The target is a heavy metal translocating P-type ATPase from Gloeothece, possibly just one domain of it. The site is a mostly helical surface with adjoining loops, mixing hydrophobic and charged side chains.

Target sequence: MEYDVVHQVPGRVRYRIPQLAHDPELVENLQFLLGREEYVTEVRIKPFASSLVVSYQTESLSAEKVQTQLENLFKIADLVFPKEVQKKP

Starting antibody Fv: VH: EVQLVESGGGLVQPGGSLRLSCAASGFTVSDYYIHWVRQAPGKGLEWVARIKSSTGKTRYADSVKGRFTISADTSKNTAYLQMNSLRAEDTAVYYCARINKTDYNPLTGFLYWGQGTLVTVSS VL: DIQMTQSPSSLSASVGDRVTITCRASQDLSVLSGYALAWYQQKPGKAPKLLIYWASTLQSGVPSRFSGSGSGTDFTLTISSLQPEDFATYYCQQYLSIPLTFGQGTKVEIK

In silico complex, binder last:
Amino acid sequence: MEYDVVHQVPGRVRYRIPQLAHDPELVENLQFLLGREEYVTEVRIKPFASSLVVSYQTESLSAEKVQTQLENLFKIADLVFPKEVQKKP
Amino acid sequence: EVQLVESGGGLVQPGGSLRLSCAASGFTVSDYYIHWVRQAPGKGLEWVARIKSSTGKTRYADSVKGRFTISADTSKNTAYLQMNSLRAEDTAVYYCARINKTDYNPLTGFLYWGQGTLVTVSS
Amino acid sequence: DIQMTQSPSSLSASVGDRVTITCRASQDLSVLSGYALAWYQQKPGKAPKLLIYWASTLQSGVPSRFSGSGSGTDFTLTISSLQPEDFATYYCQQYLSIPLTFGQGTKVEIK
């Protein structure tokens, strides 16, 4: 999956992910996976803009560790099949 | 009981075509990614392609991209691999496989495999 | 692409021996507080059988003499006391990213 970091500050990062614009299942998978991470405090996805914004805690993980976890999570988003999450936990 | 059964393998000449089937039972094929993995005689395992039939979402290995097409027919609970422009290096046993997922861990590896179907590409 | 390198390519062992097989990934496999790595056993003419997933979680129905360990890029499959039915080829596999890739295999033979 192709992605770029557009902007980042402590506690917030914005990615450009072109696949978001034409893959609604990827949007659902990312919401599911990010919603399970305790270090993540907010997720905003604007599929038409190919935009994902992640807000996260800065107390327990460095920005570099958060970025590594997020980028690996993007890699697995095509392998996750979160049918149960579509109905909200 | 989850089962996957491949069929359609055989002997084909280089440049020829063949369609493999992966008949699924014990689960609905549209609820999972179905994968194809192949193994050349005496060699290791190579991932080939995957599909989620509910969305038509497909991915291919570079070695088969443009020649192979993965598809599914949900009314028959079956996935297919259409193989065109076959080459000698496509000779392999072809498996279909499915990931197991749990509520806790969505990434559990390939738990379910068929028994495989042999494709031989030779003059 | 993530390359998976297994070691050794083959080994000879006796029933009762402890067997260790290693697998190295070209990239860190960390995800969701674990590692996207599986181990498979394959016998001639048969499909691969899942032994271990998430690097260290034993699949249901797999004997407890099999264990997985490791982190990041370096992983190990251990058979604590080799049994006659364990003579097979073993593969590691990353399932972090497409294309999914396997190690080249380790053949465990009777001595």

Numbering runs sequentially along each chain, not by an antibody scheme. All structures and outcomes here come from computed predictions of the interface, not from measurements of affinity.

At the start, the light chain lies against target Asn72, Lys75, Ile76 and Leu79. Heavy Arg50 and Arg59 form salt bridges with target Asp78, heavy Tyr33 rests on target Asp78, Leu79 and Phe81, and CDR-H3 reaches target Arg36, Ile76, Val80 and Glu84.

The first mutant is heavy I99M, in CDR-H3, where the isoleucine only grazes target Leu79. The mutation is expected to help, and this becomes the current lead. Met99 has no stable contact of its own. Elsewhere, heavy Leu107 gains target Leu79, light Val31 gains target Leu73, and the backbone of light Leu32 hydrogen-bonds to target Glu37, while heavy Asp31 stops packing against target Lys83. The benefit may be indirect, through the way neighbouring loops settle.

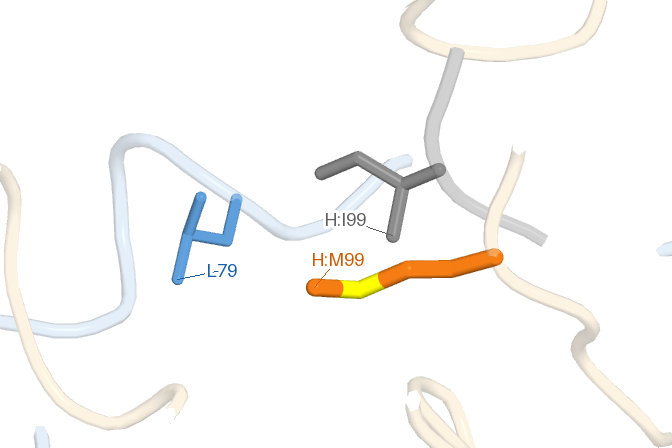
Heavy I99M is shown with the old side chain in gray, the new one in orange and target Leu79 in blue. Only one of the repeated predictions is pictured each time, with dashes for its possible hydrogen bonds; the text goes by what most predictions agree on, which may be fewer bonds.

Next, heavy K57R is paired with light L96Y. Lys57 in CDR-H2 forms a salt bridge with target Asp23, and Leu96 in CDR-L3 lies against target Asn72 and Lys75. Together they are expected to hurt badly. No reliable bound arrangement emerges. A tyrosine might crowd the target helix, but neither mutation can be blamed individually.

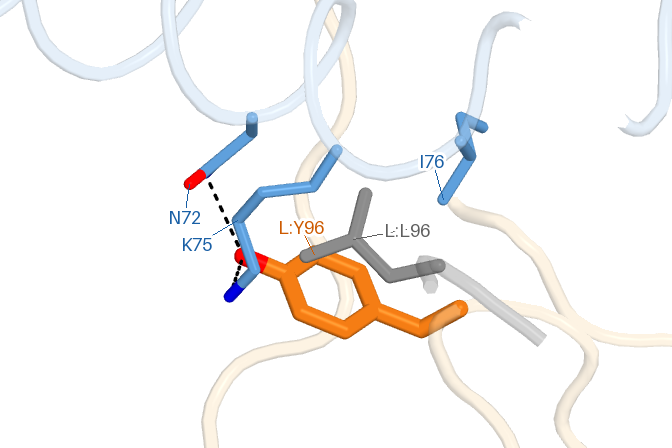
Light L96Y is shown with target Asn72, Lys75 and Ile76.

Heavy R59M replaces a CDR-H2 arginine that pairs with target Asp78. It is expected to hurt and is dropped. Methionine finds no lasting partner, and heavy Arg50 also loses its salt bridge to Asp78. Heavy Lys57 picks up that carboxylate, apparently without making up for the lost arginine pairings.

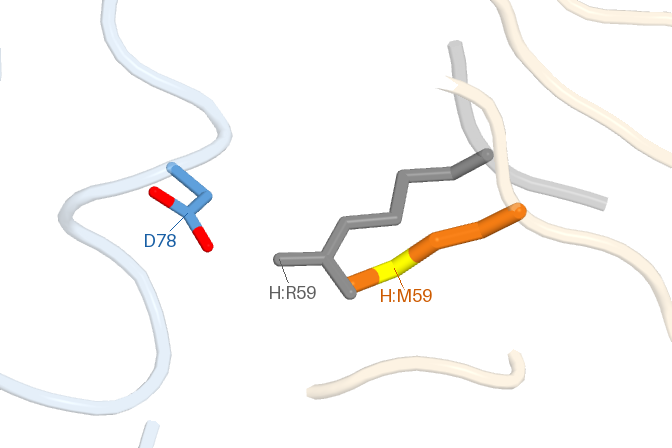
Heavy R59M is shown beside target Asp78.

Heavy K101S comes with light Y95F. Lys101 in CDR-H3 rests on target Glu84, while Tyr95 in CDR-L3 skims target Ile76 and Leu79. This pair is expected to help, so both mutations join I99M in the current lead. Ser101 only brushes target Glu84 and Val85, Phe95 keeps the same faint contacts, and light Leu32 loses its backbone hydrogen bond. These contacts neither explain the gain nor show which mutation supplies it.

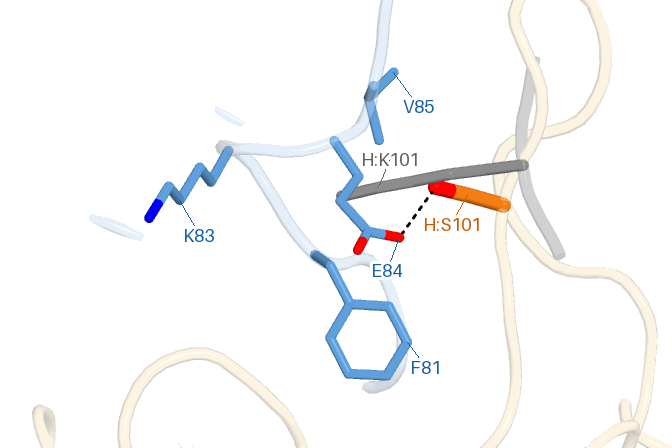
Heavy K101S is shown with target Phe81, Lys83, Glu84 and Val85.

In CDR-L1, light L32N changes a leucine that sits against target Leu33 and Ile76. The mutant is expected to hurt considerably. Asn32 leaves both for target Glu37, where it packs and makes a backbone hydrogen bond, and heavy Arg50 loses its salt bridge. A polar contact seems a poor exchange for covering hydrophobic surface.

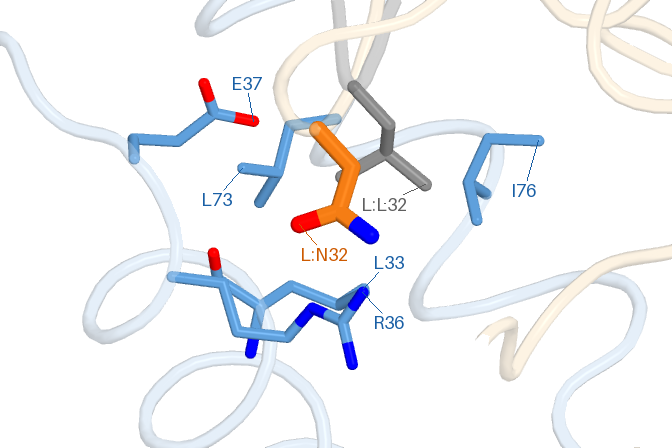
Light L32N is shown with target Leu33, Glu37 and Ile76.

Light L32Y puts an aromatic ring in place of that same leucine, next to target Leu33 and Ile76. This too is expected to hurt a great deal, and leucine stays. Tyr32 touches target Leu33, Arg36, Glu37 and Leu73 and makes a backbone hydrogen bond to target Gln69, but gives up Ile76. Taken with the asparagine, this suggests that a compact aliphatic fit matters more than a wide reach.

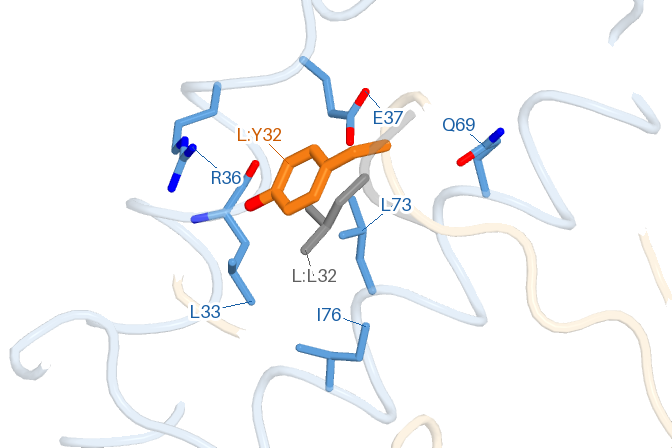
Light L32Y is shown among target Leu33, Arg36, Glu37, Gln69, Leu73 and Ile76.

Heavy R59F returns to the arginine bridging to target Asp78. The substitution is expected to hurt. Phenylalanine makes no persistent contact, the salt bridge from heavy Arg50 disappears again, and heavy Pro106 moves from target Val80 to Phe81. Both uncharged replacements fare poorly, which points to the positive charge as the useful feature.

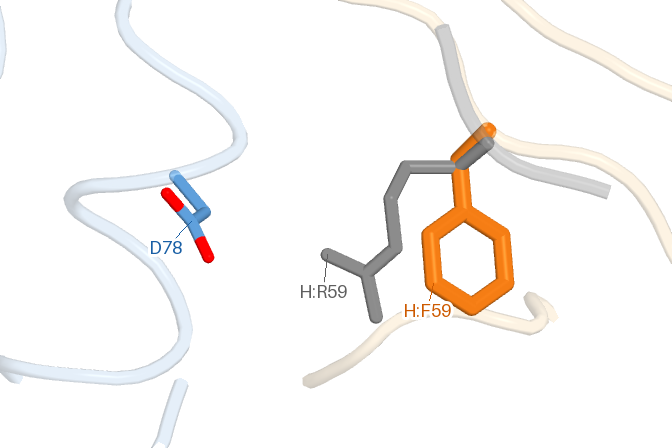
Heavy R59F is shown beside target Asp78.

Another mutant combines heavy Y33W and light I98G. Tyr33 in CDR-H1 contacts target Leu79 and Phe81, and Ile98 in CDR-L3 also meets Leu79. Little change is expected, and neither is kept. Trp33 holds Leu79 and hydrogen-bonds to the backbone of target Asp78, while heavy Arg50 trades its bond to that backbone for contact with Leu79. Gly98 has no steady partner. Gains and losses may cancel.

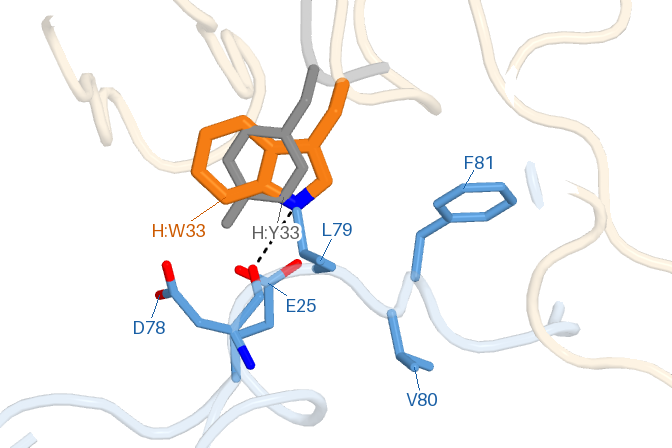
Heavy Y33W is shown with target Asp78, Leu79 and Phe81.

Light F95L alters the phenylalanine at the fringe of target Ile76 and Leu79. It is expected to hurt, so Phe95 remains. Leu95 falls out of contact and the binder shifts, breaking the bonds from heavy Arg50 to target Asp78 and from heavy Lys52 to target Glu25, though some new contacts form. The ring may brace the binding loops despite hardly meeting the target.

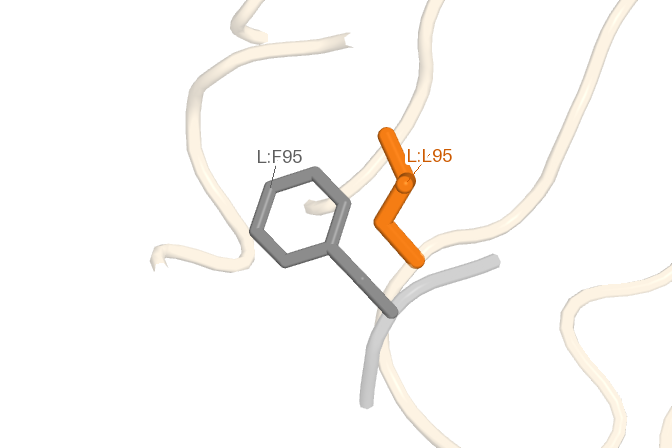
Light F95L is shown with no target residue near enough to draw.

Heavy R50E reverses the charge of a CDR-H2 arginine that engages both the side chain and backbone of target Asp78. The expected effect is roughly neutral, and the current lead stands. Glu50 merely grazes target Leu79. Heavy Lys57 now pairs with Asp78 and heavy Ser101 reaches target Glu84 and Lys87, which may offset the loss.

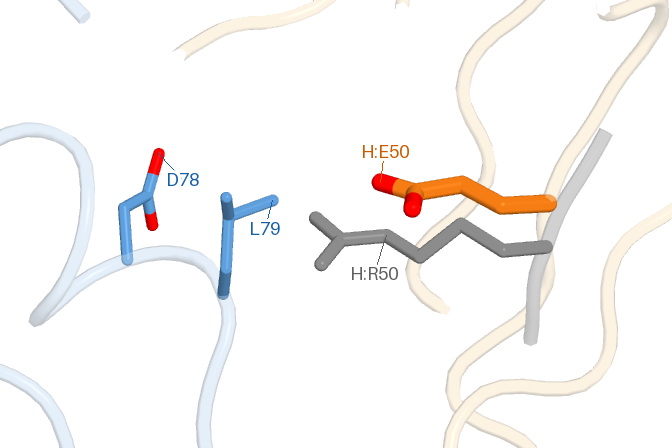
Heavy R50E is shown with target Asp78 and Leu79.

Heavy N100E changes a CDR-H3 asparagine with no stable target contact. This one is expected to help and is carried into the current lead. Glu100 sits just within reach of target Phe81 and Lys83. Attraction to the lysine's positive charge is plausible, but no salt bridge appears, so the reason is uncertain.

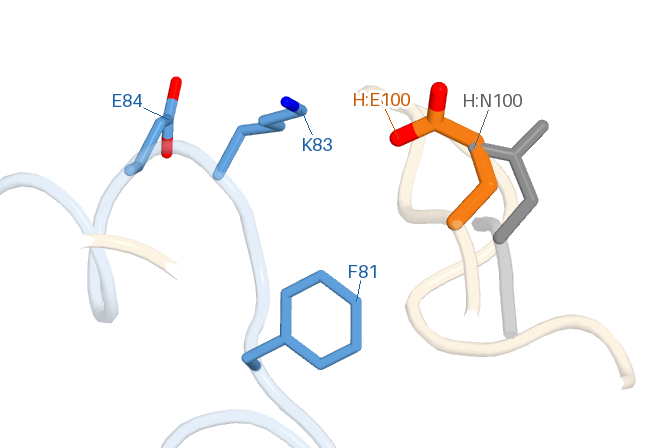
Heavy N100E is shown with target Phe81, Lys83 and Glu84.

Light L32N is now made in the updated lead, where the leucine rests on target Leu33. It is expected to hurt, though less severely than before. Asn32 again turns to target Glu37 with packing and a backbone hydrogen bond, and light Phe95 gains target Ile76. Losing the leucine-to-leucine contact is the likely cost.

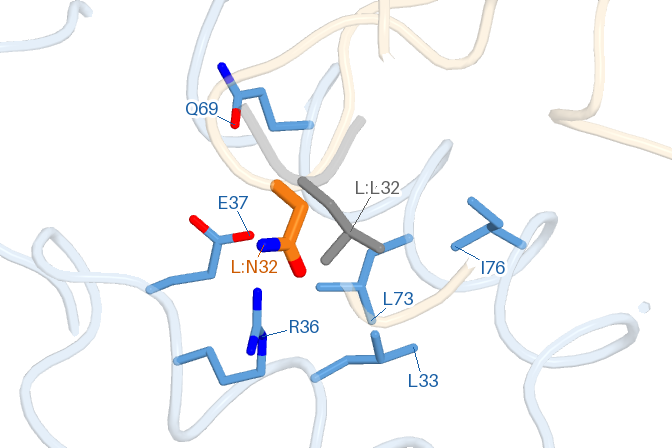
Light L32N is shown near target Leu33, Glu37 and Ile76.

Light I98L swaps the isoleucine lying against target Leu79 for its isomer. No real difference is expected, and Ile98 is retained. Leucine meets the same target residue, suggesting that this hydrophobic contact tolerates either branching pattern.

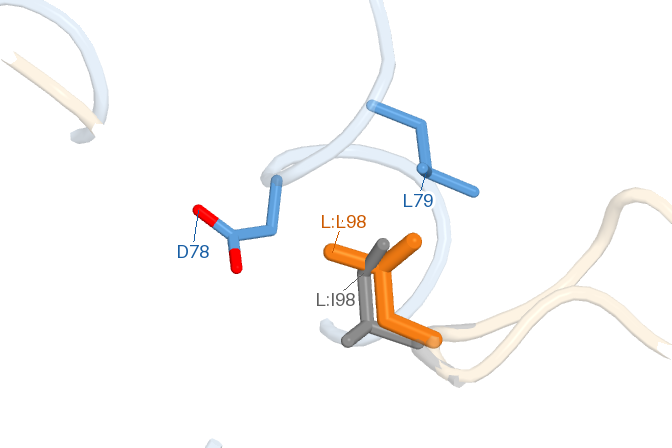
Light I98L is shown with target Asp78 and Leu79.

Heavy D31M is combined with light L32N. Asp31 in CDR-H1 has no lasting contact in the current lead, while Leu32 touches target Leu33. The combination is expected to hurt markedly. Met31 also stays out of contact, and Asn32 moves to target Glu37. The drop exceeds that for L32N alone in this lead, so the methionine may add a cost that the contacts do not explain.

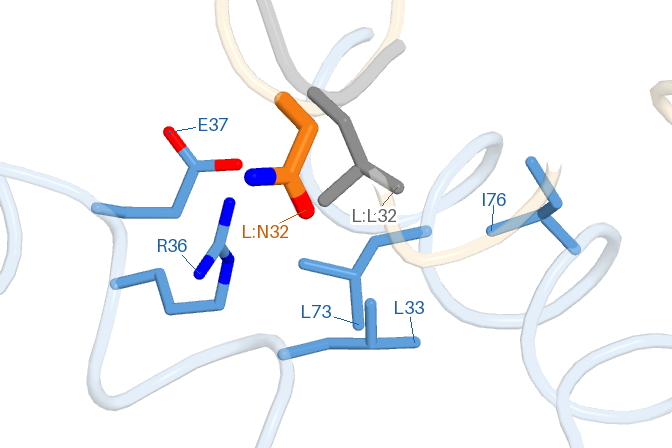
Light L32N is shown with target Leu33, Arg36 and Glu37.

Heavy Y32H and heavy D103R arrive together. Tyr32 in CDR-H1 leans on target Phe81, and Asp103 in CDR-H3 brushes target Arg36. The pair is expected to hurt and is set aside. Both new residues keep those contacts, but hydrogen bonds are lost from light Gln27 to target Lys75 and between the backbones of light Leu96 and target Ile76. Repulsion between arginines or the smaller, more polar ring could contribute; the mutant does not separate them.

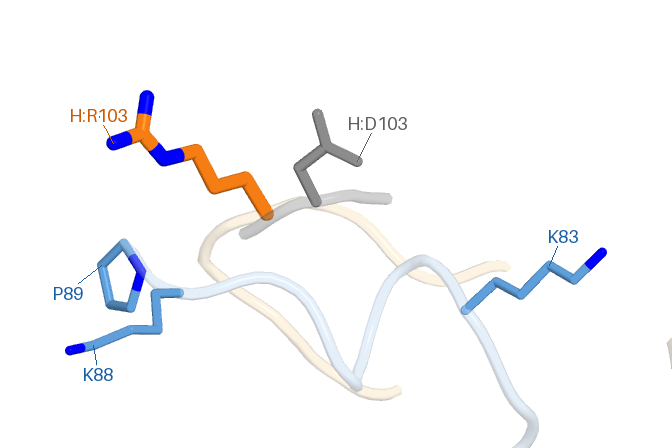
Heavy D103R is shown with target Lys83, Lys88 and Pro89.

Heavy S101A is paired with light L32N. Ser101 now hydrogen-bonds to the backbone of target Phe81 and nestles against Phe81 and Lys83, while Leu32 contacts target Leu33. These mutations are expected to hurt substantially. Ala101 keeps only the Phe81 packing, and Asn32 again goes to target Glu37. Since L32N alone costs less in this lead, the serine hydroxyl probably contributes.

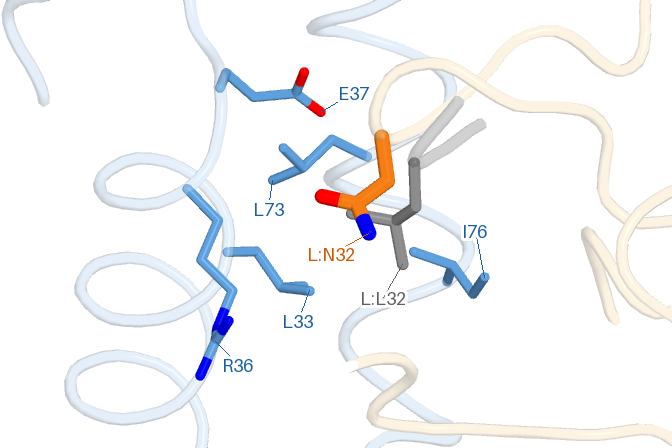
Light L32N is shown beside target Leu33, Glu37 and Leu73.

Light V31Y accompanies light F95W. Val31 in CDR-L1 fits against target Asn72, Leu73 and Ile76, and Phe95 skims target Ile76 and Leu79. The mutant is expected to hurt severely and is not kept. Its placement on the target is too uncertain to assign contacts. Both side chains grow, so crowding is plausible at either position.

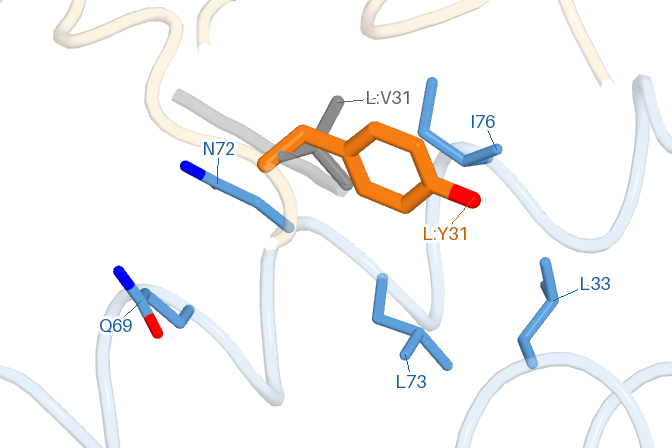
Light V31Y is shown with target Asn72, Leu73 and Ile76.

The best design overall carries heavy I99M, N100E and K101S with light Y95F. It is predicted to be far better than the start, with moderate confidence in the modelled interface.

Final sequence: VH: EVQLVESGGGLVQPGGSLRLSCAASGFTVSDYYIHWVRQAPGKGLEWVARIKSSTGKTRYADSVKGRFTISADTSKNTAYLQMNSLRAEDTAVYYCARMESTDYNPLTGFLYWGQGTLVTVSS VL: DIQMTQSPSSLSASVGDRVTITCRASQDLSVLSGYALAWYQQKPGKAPKLLIYWASTLQSGVPSRFSGSGSGTDFTLTISSLQPEDFATYYCQQFLSIPLTFGQGTKVEIK

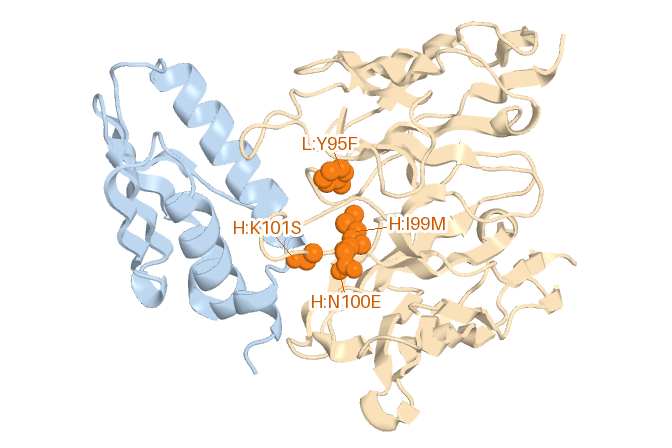
The final complex is shown with the target in pale blue, the binder in pale orange and the side chains that differ from the start as orange spheres.

The predictions favor a binder that covers the target's hydrophobic Leu33, Leu73, Ile76, Leu79, Val80 and Phe81 with closely fitting side chains. On the light chain, that means aliphatic Val31, Leu32, Leu96 and Leu100, isoleucine or leucine at 98, and phenylalanine rather than leucine at 95. On the heavy chain, Leu107 spans much of this patch, while Tyr32, Tyr33 and, in the final model, Met99 gather around target Phe81.

Around that core, they favor positive charge facing target Asp78, especially heavy Arg59, with heavy Arg50 more replaceable. Heavy Lys52 and Lys57 meet the acidic edge at target Asp23 and Glu25. A small hydrogen-bonding serine suits heavy 101, and glutamate suits heavy 100 near target Lys83.

They disfavor asparagine or tyrosine at light 32 and uncharged hydrophobic residues at heavy 59. Larger aromatics at light 31, 95 and 96 also look risky, as do methionine at heavy 31, histidine at heavy 32, alanine at heavy 101 and arginine at heavy 103, although that evidence comes only from paired mutations.